**A Minibinder on a DNA-Repair Methyltransferase, Swap by Swap**

Our target is a methylated-DNA--protein-cysteine methyltransferase from core chlorophytes, a protein that repairs alkylated DNA by moving the alkyl group onto one of its own cysteines. Our binder is a small helical protein of 69 residues. Nothing here has been tested at the bench: the structures and the effects on binding are all computed.

Target sequence: MVATASDGEKRQRPPTQHEQNVYKACSLIPEGKVSTYGALATILKSAPRAVGQALKRNPFAPEVPCHRVVSSSLHIGGFNGTWGKTSQVARKKEMLLMEDVSFETEDTVSATSVIPCAALAKLYNLHELSCKQPEDCQI
Starting binder sequence: SPVAEFLSLIAEDEEVAEMFINNPKLVEFLKNPENRREIRDEVREARAAKSRRERRELILDFMQDILAQ

Predicted starting complex, target first:
Amino acid sequence: MVATASDGEKRQRPPTQHEQNVYKACSLIPEGKVSTYGALATILKSAPRAVGQALKRNPFAPEVPCHRVVSSSLHIGGFNGTWGKTSQVARKKEMLLMEDVSFETEDTVSATSVIPCAALAKLYNLHELSCKQPEDCQI
Amino acid sequence: SPVAEFLSLIAEDEEVAEMFINNPKLVEFLKNPENRREIRDEVREARAAKSRRERRELILDFMQDILAQ
Repeated sequence: MVATASDGEKRQRPPTQHEQNVYKACSLIPEGKVSTYGALATILKSAPRAVGQALKRNPFAPEVPCHRVVSSSLHIGGFNGTWGKTSQVARKKEMLLMEDVSFETEDTVSATSVIPCAALAKLYNLHELSCKQPEDCQI
Repeated sequence: SPVAEFLSLIAEDEEVAEMFINNPKLVEFLKNPENRREIRDEVREARAAKSRRERRELILDFMQDILAQ
């Protein structure tokens, strides 16, 4: 599964409702900013581990920008700063740097680049209230 | 989705996002499906801009046009 999956590829396992909600909330994170697994979990009344699993399975990158989601410590190496594979972390950092995200240390995003949870929650709620047509709410 | 793309664009600047979200006329414009083509066209124009600064200016102009109606 890839970003922008077409109707001709409909044999791909479709996202669950929870996964769709994660991808919708993630898609609202603007270029140049990041959010956290915890913030998304709070917005969706979910758990950070469940959010992380949904984002691992994200078939819509980079339109659904899972690279903009980091741990609560703002470390780019997985949940709670746990390191993933080094090459994946390097690619995530490159994407964030191209978007002008600021880093406090080598692998820690600056707090100034974080969209506040409350702000993202407002955007998510407005999006849900505004999307009445299926084509307007597609991932 | 055009609405998600538009919201992501306004969120690039927190002050612009707050102005939009806190203005009932702007919120109602976004929620009205009859305005969806205009939102899609604004997203297309903003994506063609060279910089975030230009996108911000386009969005502010769009907001002013809505408020002038």

Let us look at how the starting design sits. Its first helix lies along a greasy strip of the target: binder L7 rests on target L28, L123, L126 and H127, while V3 covers H127 and C131. Further along, binder L30 meets target L126. Charges work at the edges. Binder R36 pairs with target D136, R52 pairs with E31 and D100, and E18 pairs with K122. One awkward spot is binder E12, which sits near target E31, negative beside negative.

From here, each step changes one or two residues of the best design so far, which I call the incumbent.

1. We begin with E12D and R40K together. E12, on the first helix, is the residue facing the like charge of target E31; R40, on the fourth helix, has no steady target contact. The grip of the E12D and R40K variant on the target is predicted to loosen greatly, so the starting design remains the incumbent. The model no longer settles on a trustworthy placement, leaving no new contacts to read. Both swaps keep their charge, so charge alone doesn't explain the result, and we can't say which swap matters.

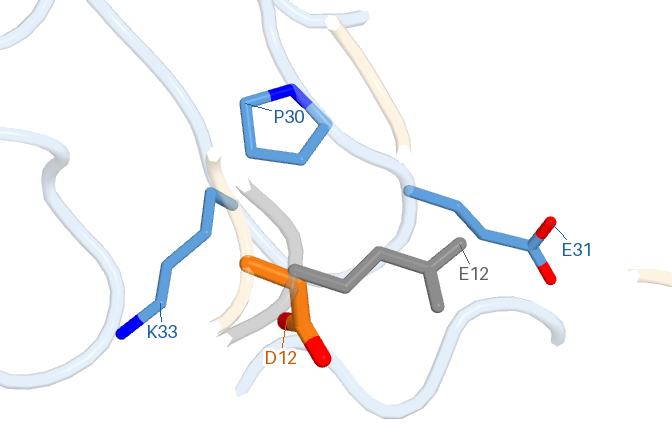
Close-up of E12D near target P30, E31 and K33, with the old side chain in gray, the new one in orange and the target in blue. Here and below, any dashes link polar atoms that lie close in one sampled model; the description keeps to bonds found in a majority of the models.

2. Next is V27F, on the third helix, where V27 only grazes target L126. When V27F is introduced, the complex with the target is predicted to be far weaker, and the incumbent stays. Again the model finds no dependable placement. Phenylalanine is much bulkier than valine, so a likely reason is that there is too little room for it here.

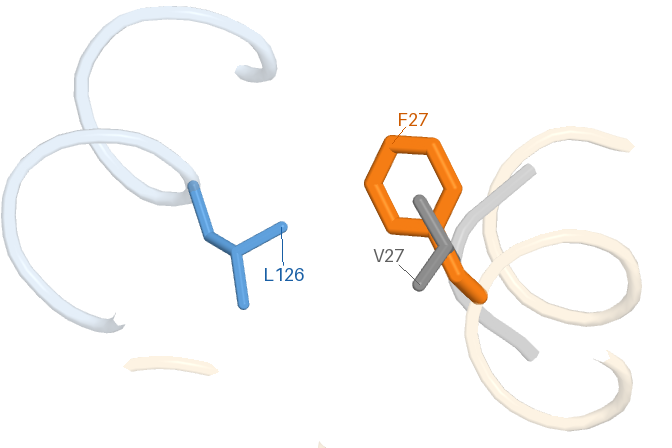
Close-up of V27F beside target L126.

3. Now L30A, also on the third helix. L30 lays its greasy side chain against target L126. As far as binding the target goes, L30A is predicted to be strongly detrimental, and the incumbent is unchanged. The pose is lost, so no contacts can be compared. Alanine is still nonpolar but much smaller, which probably leaves L126 poorly covered.

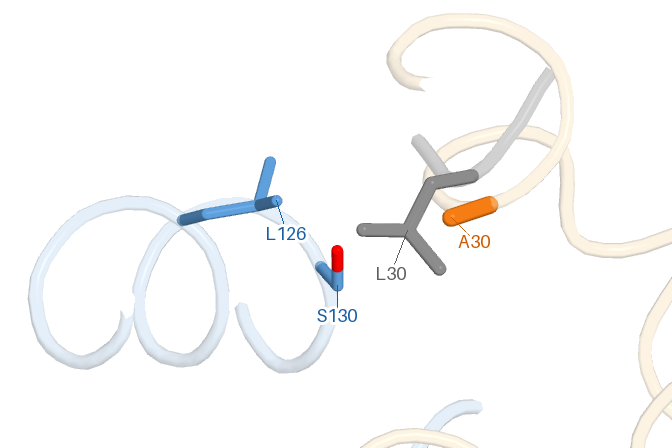
Close-up of L30A with target L126 and S130.

4. We move to the start of the first helix with V3Q. V3 covers target H127 and C131. According to the prediction, V3Q makes the binder much worse at holding the target, so the incumbent holds its place. The variant has no reliable pose. Glutamine brings a polar amide to a spot where valine offered a greasy surface, and that is the likely cost.

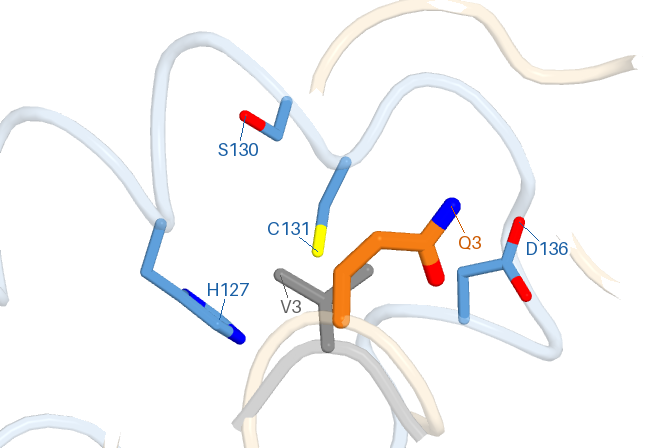
Close-up of V3Q, laid onto the earlier design's pose, with target H127, S130, C131 and D136.

5. Back to position 30, this time with L30K. The residue being replaced is the same leucine that rests on target L126. The grip of the L30K variant on the target is predicted to loosen greatly, and the incumbent stays. No trustworthy arrangement comes out of the model. Lysine has length but carries a charge, which is a poor match for a leucine partner; that is probably the trouble.

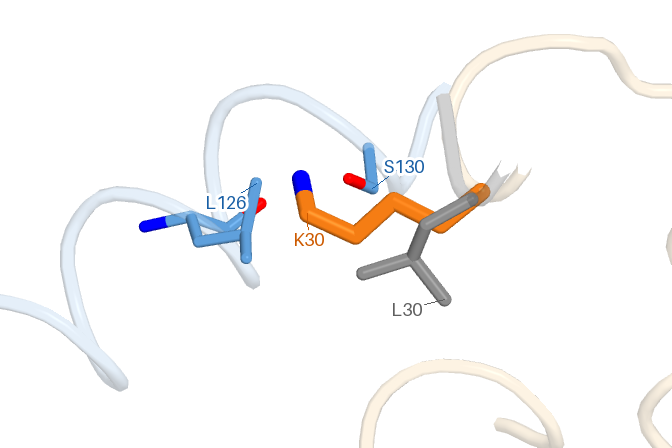
Close-up of L30K, laid onto the earlier design's pose, with target L126 and S130.

6. One residue along is K31H. K31 lies against target S130. When K31H is introduced, the complex with the target is predicted to be much weaker, and the incumbent is kept. The placement is lost here too. Histidine is shorter than lysine and usually carries less positive charge, but one contact with a serine hardly accounts for so large an effect.

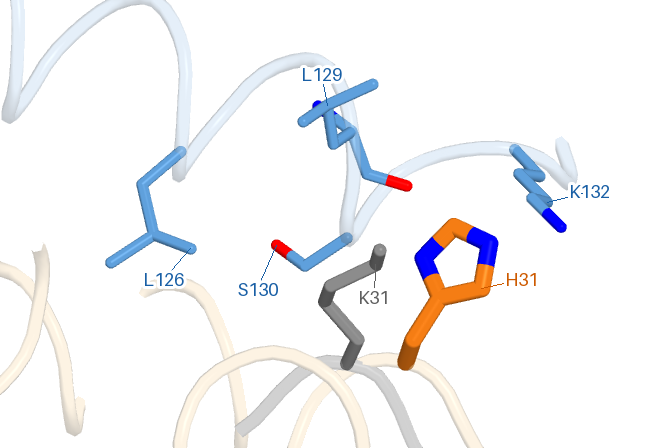
Close-up of K31H with target L126, L129, S130 and K132.

7. Now N23L, in the loop between the second and third helices. N23 has no steady contact with the target. As far as binding the target goes, N23L is predicted to be beneficial, and it becomes the new incumbent. L23 doesn't touch the target either. Elsewhere, binder A11 now meets target L123 and E14 pairs with K33, while E18 loses its pairing with K122, I21 leaves L123 and K31 leaves S130. That mixed exchange doesn't explain the gain; a greasy leucine may instead help the binder's own packing.

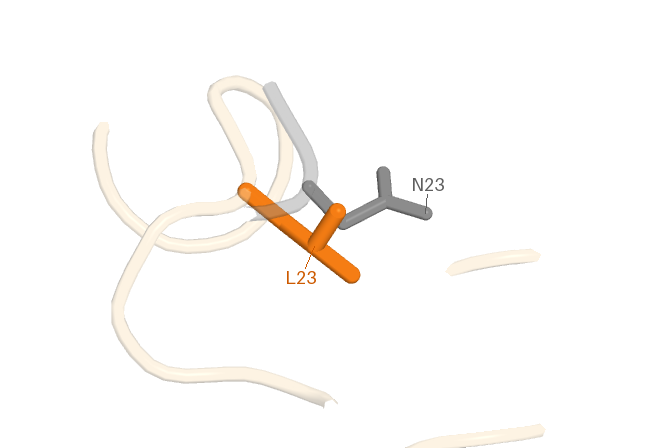
Close-up of N23L, where no target residue is close enough to be drawn.

8. Two swaps come together on the first helix: A4L and E5R. A4 makes a small contact with target L28, and E5 has no steady partner. According to the prediction, A4L with E5R makes the binder much better at holding the target, and the pair is carried forward. L4 now reaches target K24, L28, H127 and I139. R5 pairs with E63, as does binder R47. The likely reason is more greasy cover plus opposite charges meeting, though the two contributions can't be separated.

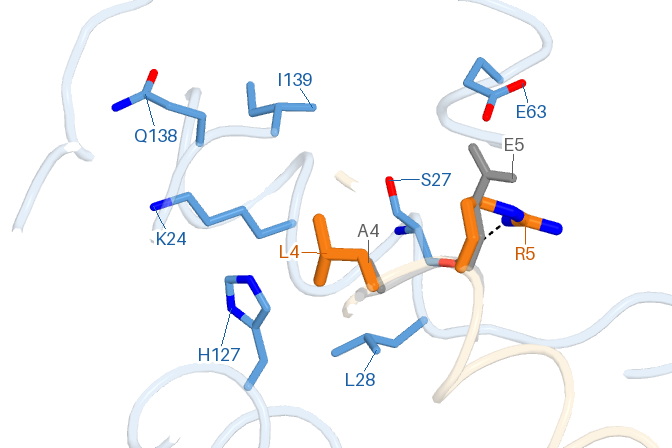
Close-up of A4L and E5R with target K24, S27, L28, E63, H127, Q138 and I139.

9. On the second helix we try A17I. A17 has no steady target contact. The grip of the A17I variant on the target is predicted to loosen, so the incumbent stays. I17 just brushes target A119, and there are gains elsewhere: binder S1 hydrogen-bonds to H127, and S8 to the backbone of S27. These contacts don't explain the loss. The extra bulk may disturb the fit, but that is a guess.

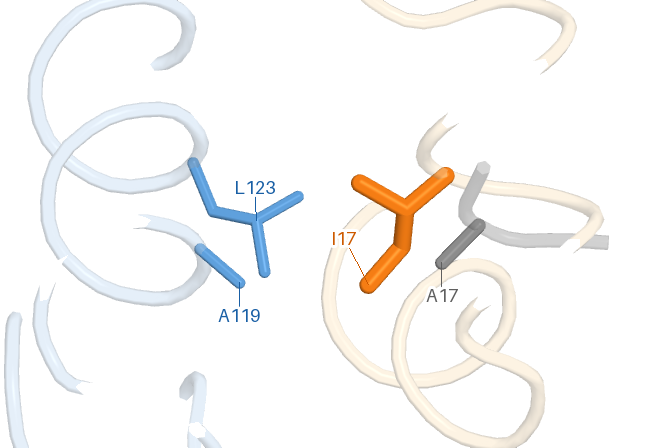
Close-up of A17I with target A119 and L123.

10. Another pair: I21P, in the loop, and K31R, on the third helix. I21 rests on target K122 and L126, and K31 lightly touches L129, S130 and K132. When I21P and K31R are introduced, the complex with the target is predicted to be far weaker, and the incumbent is retained. P21 only skims L126, while R31 lies on S130. Binder R5 loses its pairing with E63, and R36 its hydrogen bond to the backbone of S130. Proline is smaller and stiffer than isoleucine, a plausible cause, but K31R may share the blame.

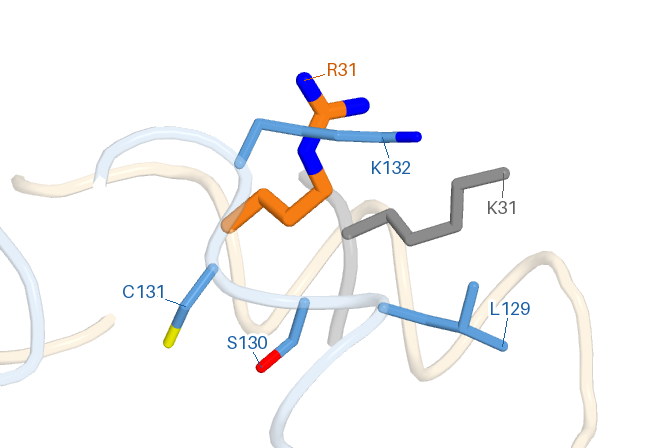
Close-up of K31R with target L129, S130, C131 and K132.

11. Next, L4M and R47E. L4 covers target K24, L28, H127 and I139, and R47 pairs with E63. As far as binding the target goes, L4M with R47E is predicted to be strongly detrimental, and the incumbent doesn't change. M4 keeps most of its neighbors and adds S27 but loses I139. E47 has no steady contact. A negative residue can't pair with target E63, which likely hurts, though L4M isn't cleared.

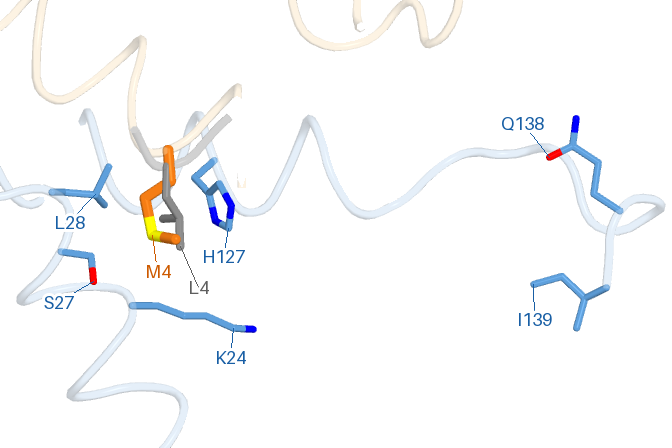
Close-up of L4M with target K24, S27, L28, H127, Q138 and I139.

12. We return to the third helix with L26V and L30G. L26 grazes target L126, and L30 lightly touches L126 and S130. According to the prediction, L26V with L30G makes the binder much worse at holding the target, so the incumbent remains. No dependable pose survives. Glycine has no side chain to offer L126 and tends to loosen helices, so it is a likely contributor, but the pair leaves L26V's share unknown.

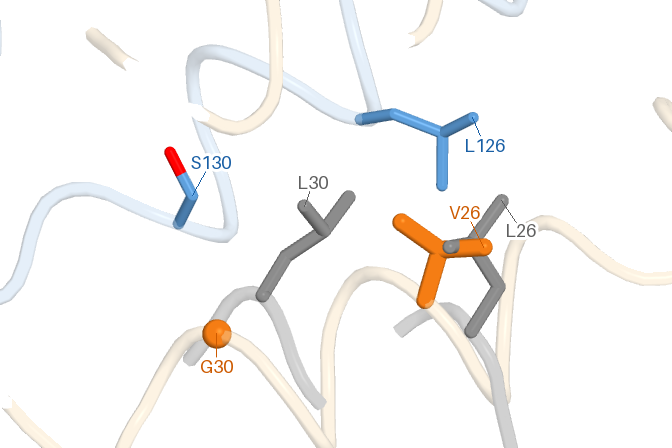
Close-up of L30G and L26V, laid onto the earlier design's pose, with target L126 and S130.

13. Position 4 again, now as L4E. L4 is the leucine spread over target K24, L28, H127 and I139. The grip of the L4E variant on the target is predicted to loosen greatly, and the incumbent stays. Yet E4 still touches K24, S27, L28 and H127, and even hydrogen-bonds to H127. It does lose I139. The likely reason is that a charged group sits badly among greasy neighbors, whatever the number of contacts.

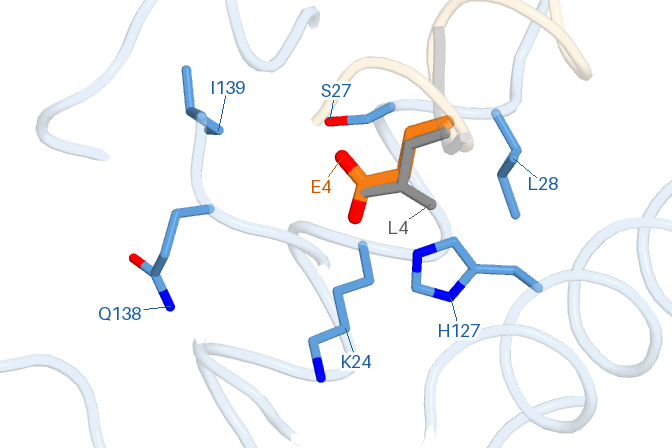
Close-up of L4E with target K24, S27, L28, H127, Q138 and I139.

14. Further down the first helix comes A11N. A11 sits against target P30. When A11N is introduced, the complex with the target is predicted to be much weaker, and the incumbent is kept. N11 touches both P30 and L123, so contact is not what is missing. Asparagine is larger and polar, and facing it toward nonpolar residues is probably unfavorable.

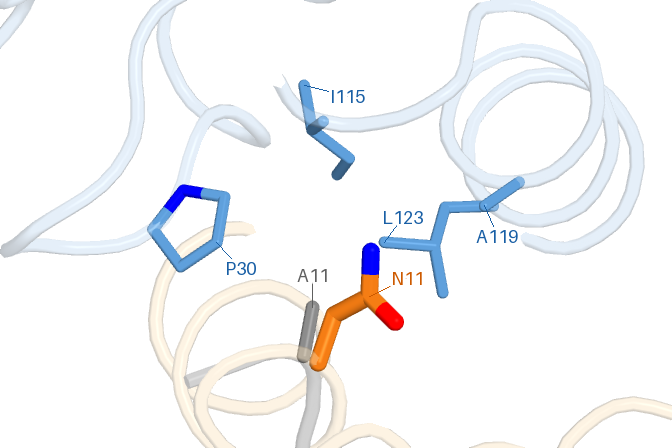
Close-up of A11N with target P30, I115, A119 and L123.

15. Two prolines change at once: P24E, on the third helix, and P33L, on the fourth. Neither proline has a steady target contact. As far as binding the target goes, P24E with P33L is predicted to be strongly detrimental, and the incumbent is unchanged. The pose is lost. Contacts can't explain this; since proline stiffens a chain, the binder's own shape may suffer, from either swap or both.

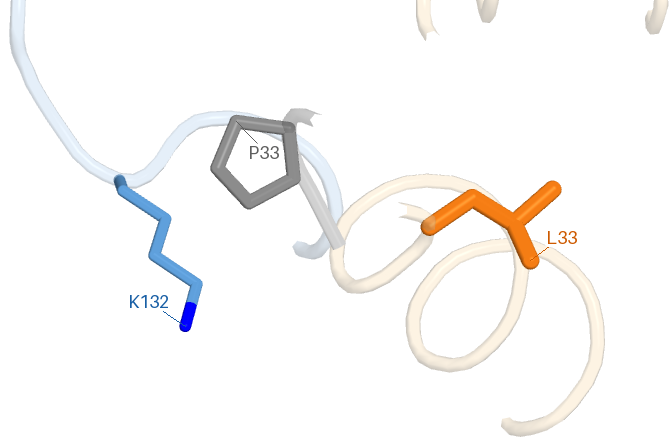
Close-up of P33L, laid onto the earlier design's pose, with target K132.

16. Back to position 27 with V27A. V27 lightly touches target L126 and L129. According to the prediction, V27A makes the binder better at holding the target, and it joins the incumbent. A27 keeps the same light touches. Elsewhere, binder I21 now meets A119, and R36 pairs with D136. A smaller side chain may let the surfaces settle more closely, which agrees with the poor showing of bulky phenylalanine here.

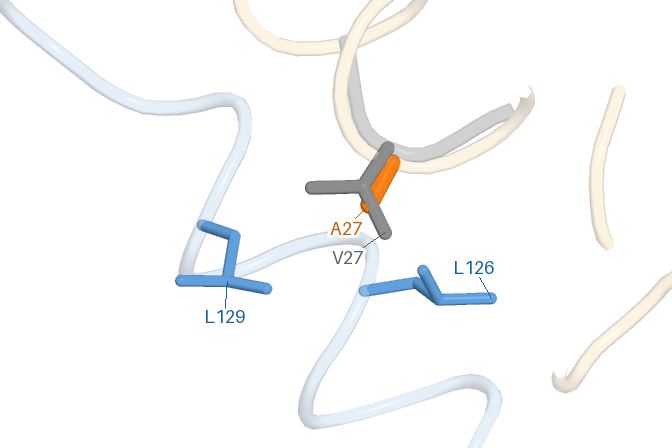
Close-up of V27A with target L126 and L129.

17. Finally, L26V with R52K. L26 grazes target L126. R52 pairs with E31 and hydrogen-bonds to the backbone of E99. The grip of the L26V and R52K variant on the target is predicted to loosen greatly, and the incumbent stands. V26 has no steady contact. K52 keeps the bond to E99 but loses E31, despite keeping its positive charge. Lysine's smaller charged group may serve two partners less well, though L26V could also contribute.

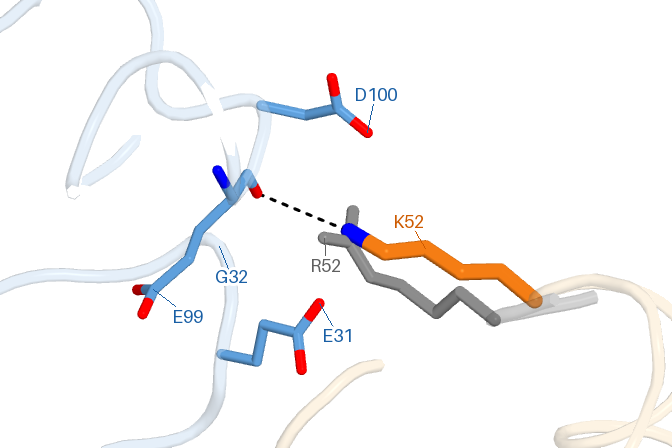
Close-up of R52K with target E31, G32, E99 and D100.

The best design overall is therefore the one from step 16, carrying A4L, E5R, N23L and V27A. It is predicted to bind far better than the start.

Final binder sequence: SPVLRFLSLIAEDEEVAEMFINLPKLAEFLKNPENRREIRDEVREARAAKSRRERRELILDFMQDILAQ

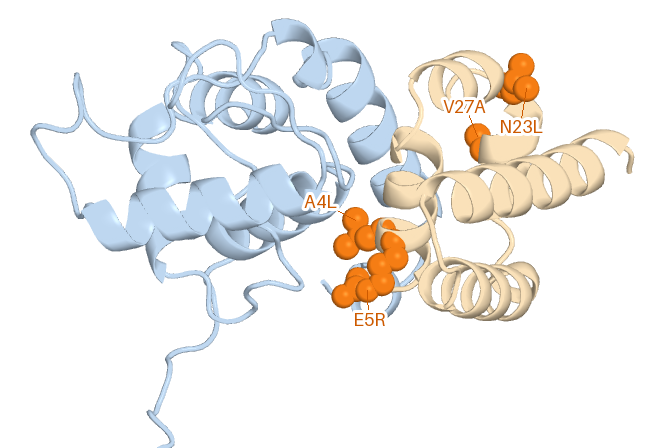
The whole final complex, with the target in pale blue, the binder in pale orange and the side chains that differ from the start as orange spheres.

So what does this target want from a binder? The predictions favor a greasy first helix, with leucine at 4 and 7 and valine at 3, laid over target L28, L123, L126 and H127. Position 7 was never varied, so its case rests on contacts alone. Position 30 also wants leucine against L126: alanine and lysine each fail there in the model. Around this core, the predictions favor arginines facing the target's acids: R5 and R47 toward E63, R52 and R55 toward E31, and R36 toward D136. The support for 5, 47 and 52 comes from paired swaps, so it is suggestive, and 36 and 55 were not tested.

Keep side chains small at 11 and 27, where alanine is favored, and leave alanine at 17. Leucine at 23 helps in the model without touching the target. Avoid polar or charged groups at 3, 4 and 11, and bulk at 27. Be wary of changing K31, I21 or the prolines at 24 and 33, though only K31H was tried alone. And don't simply count contacts: L4E and A11N keep plenty, yet both are predicted to bind far worse.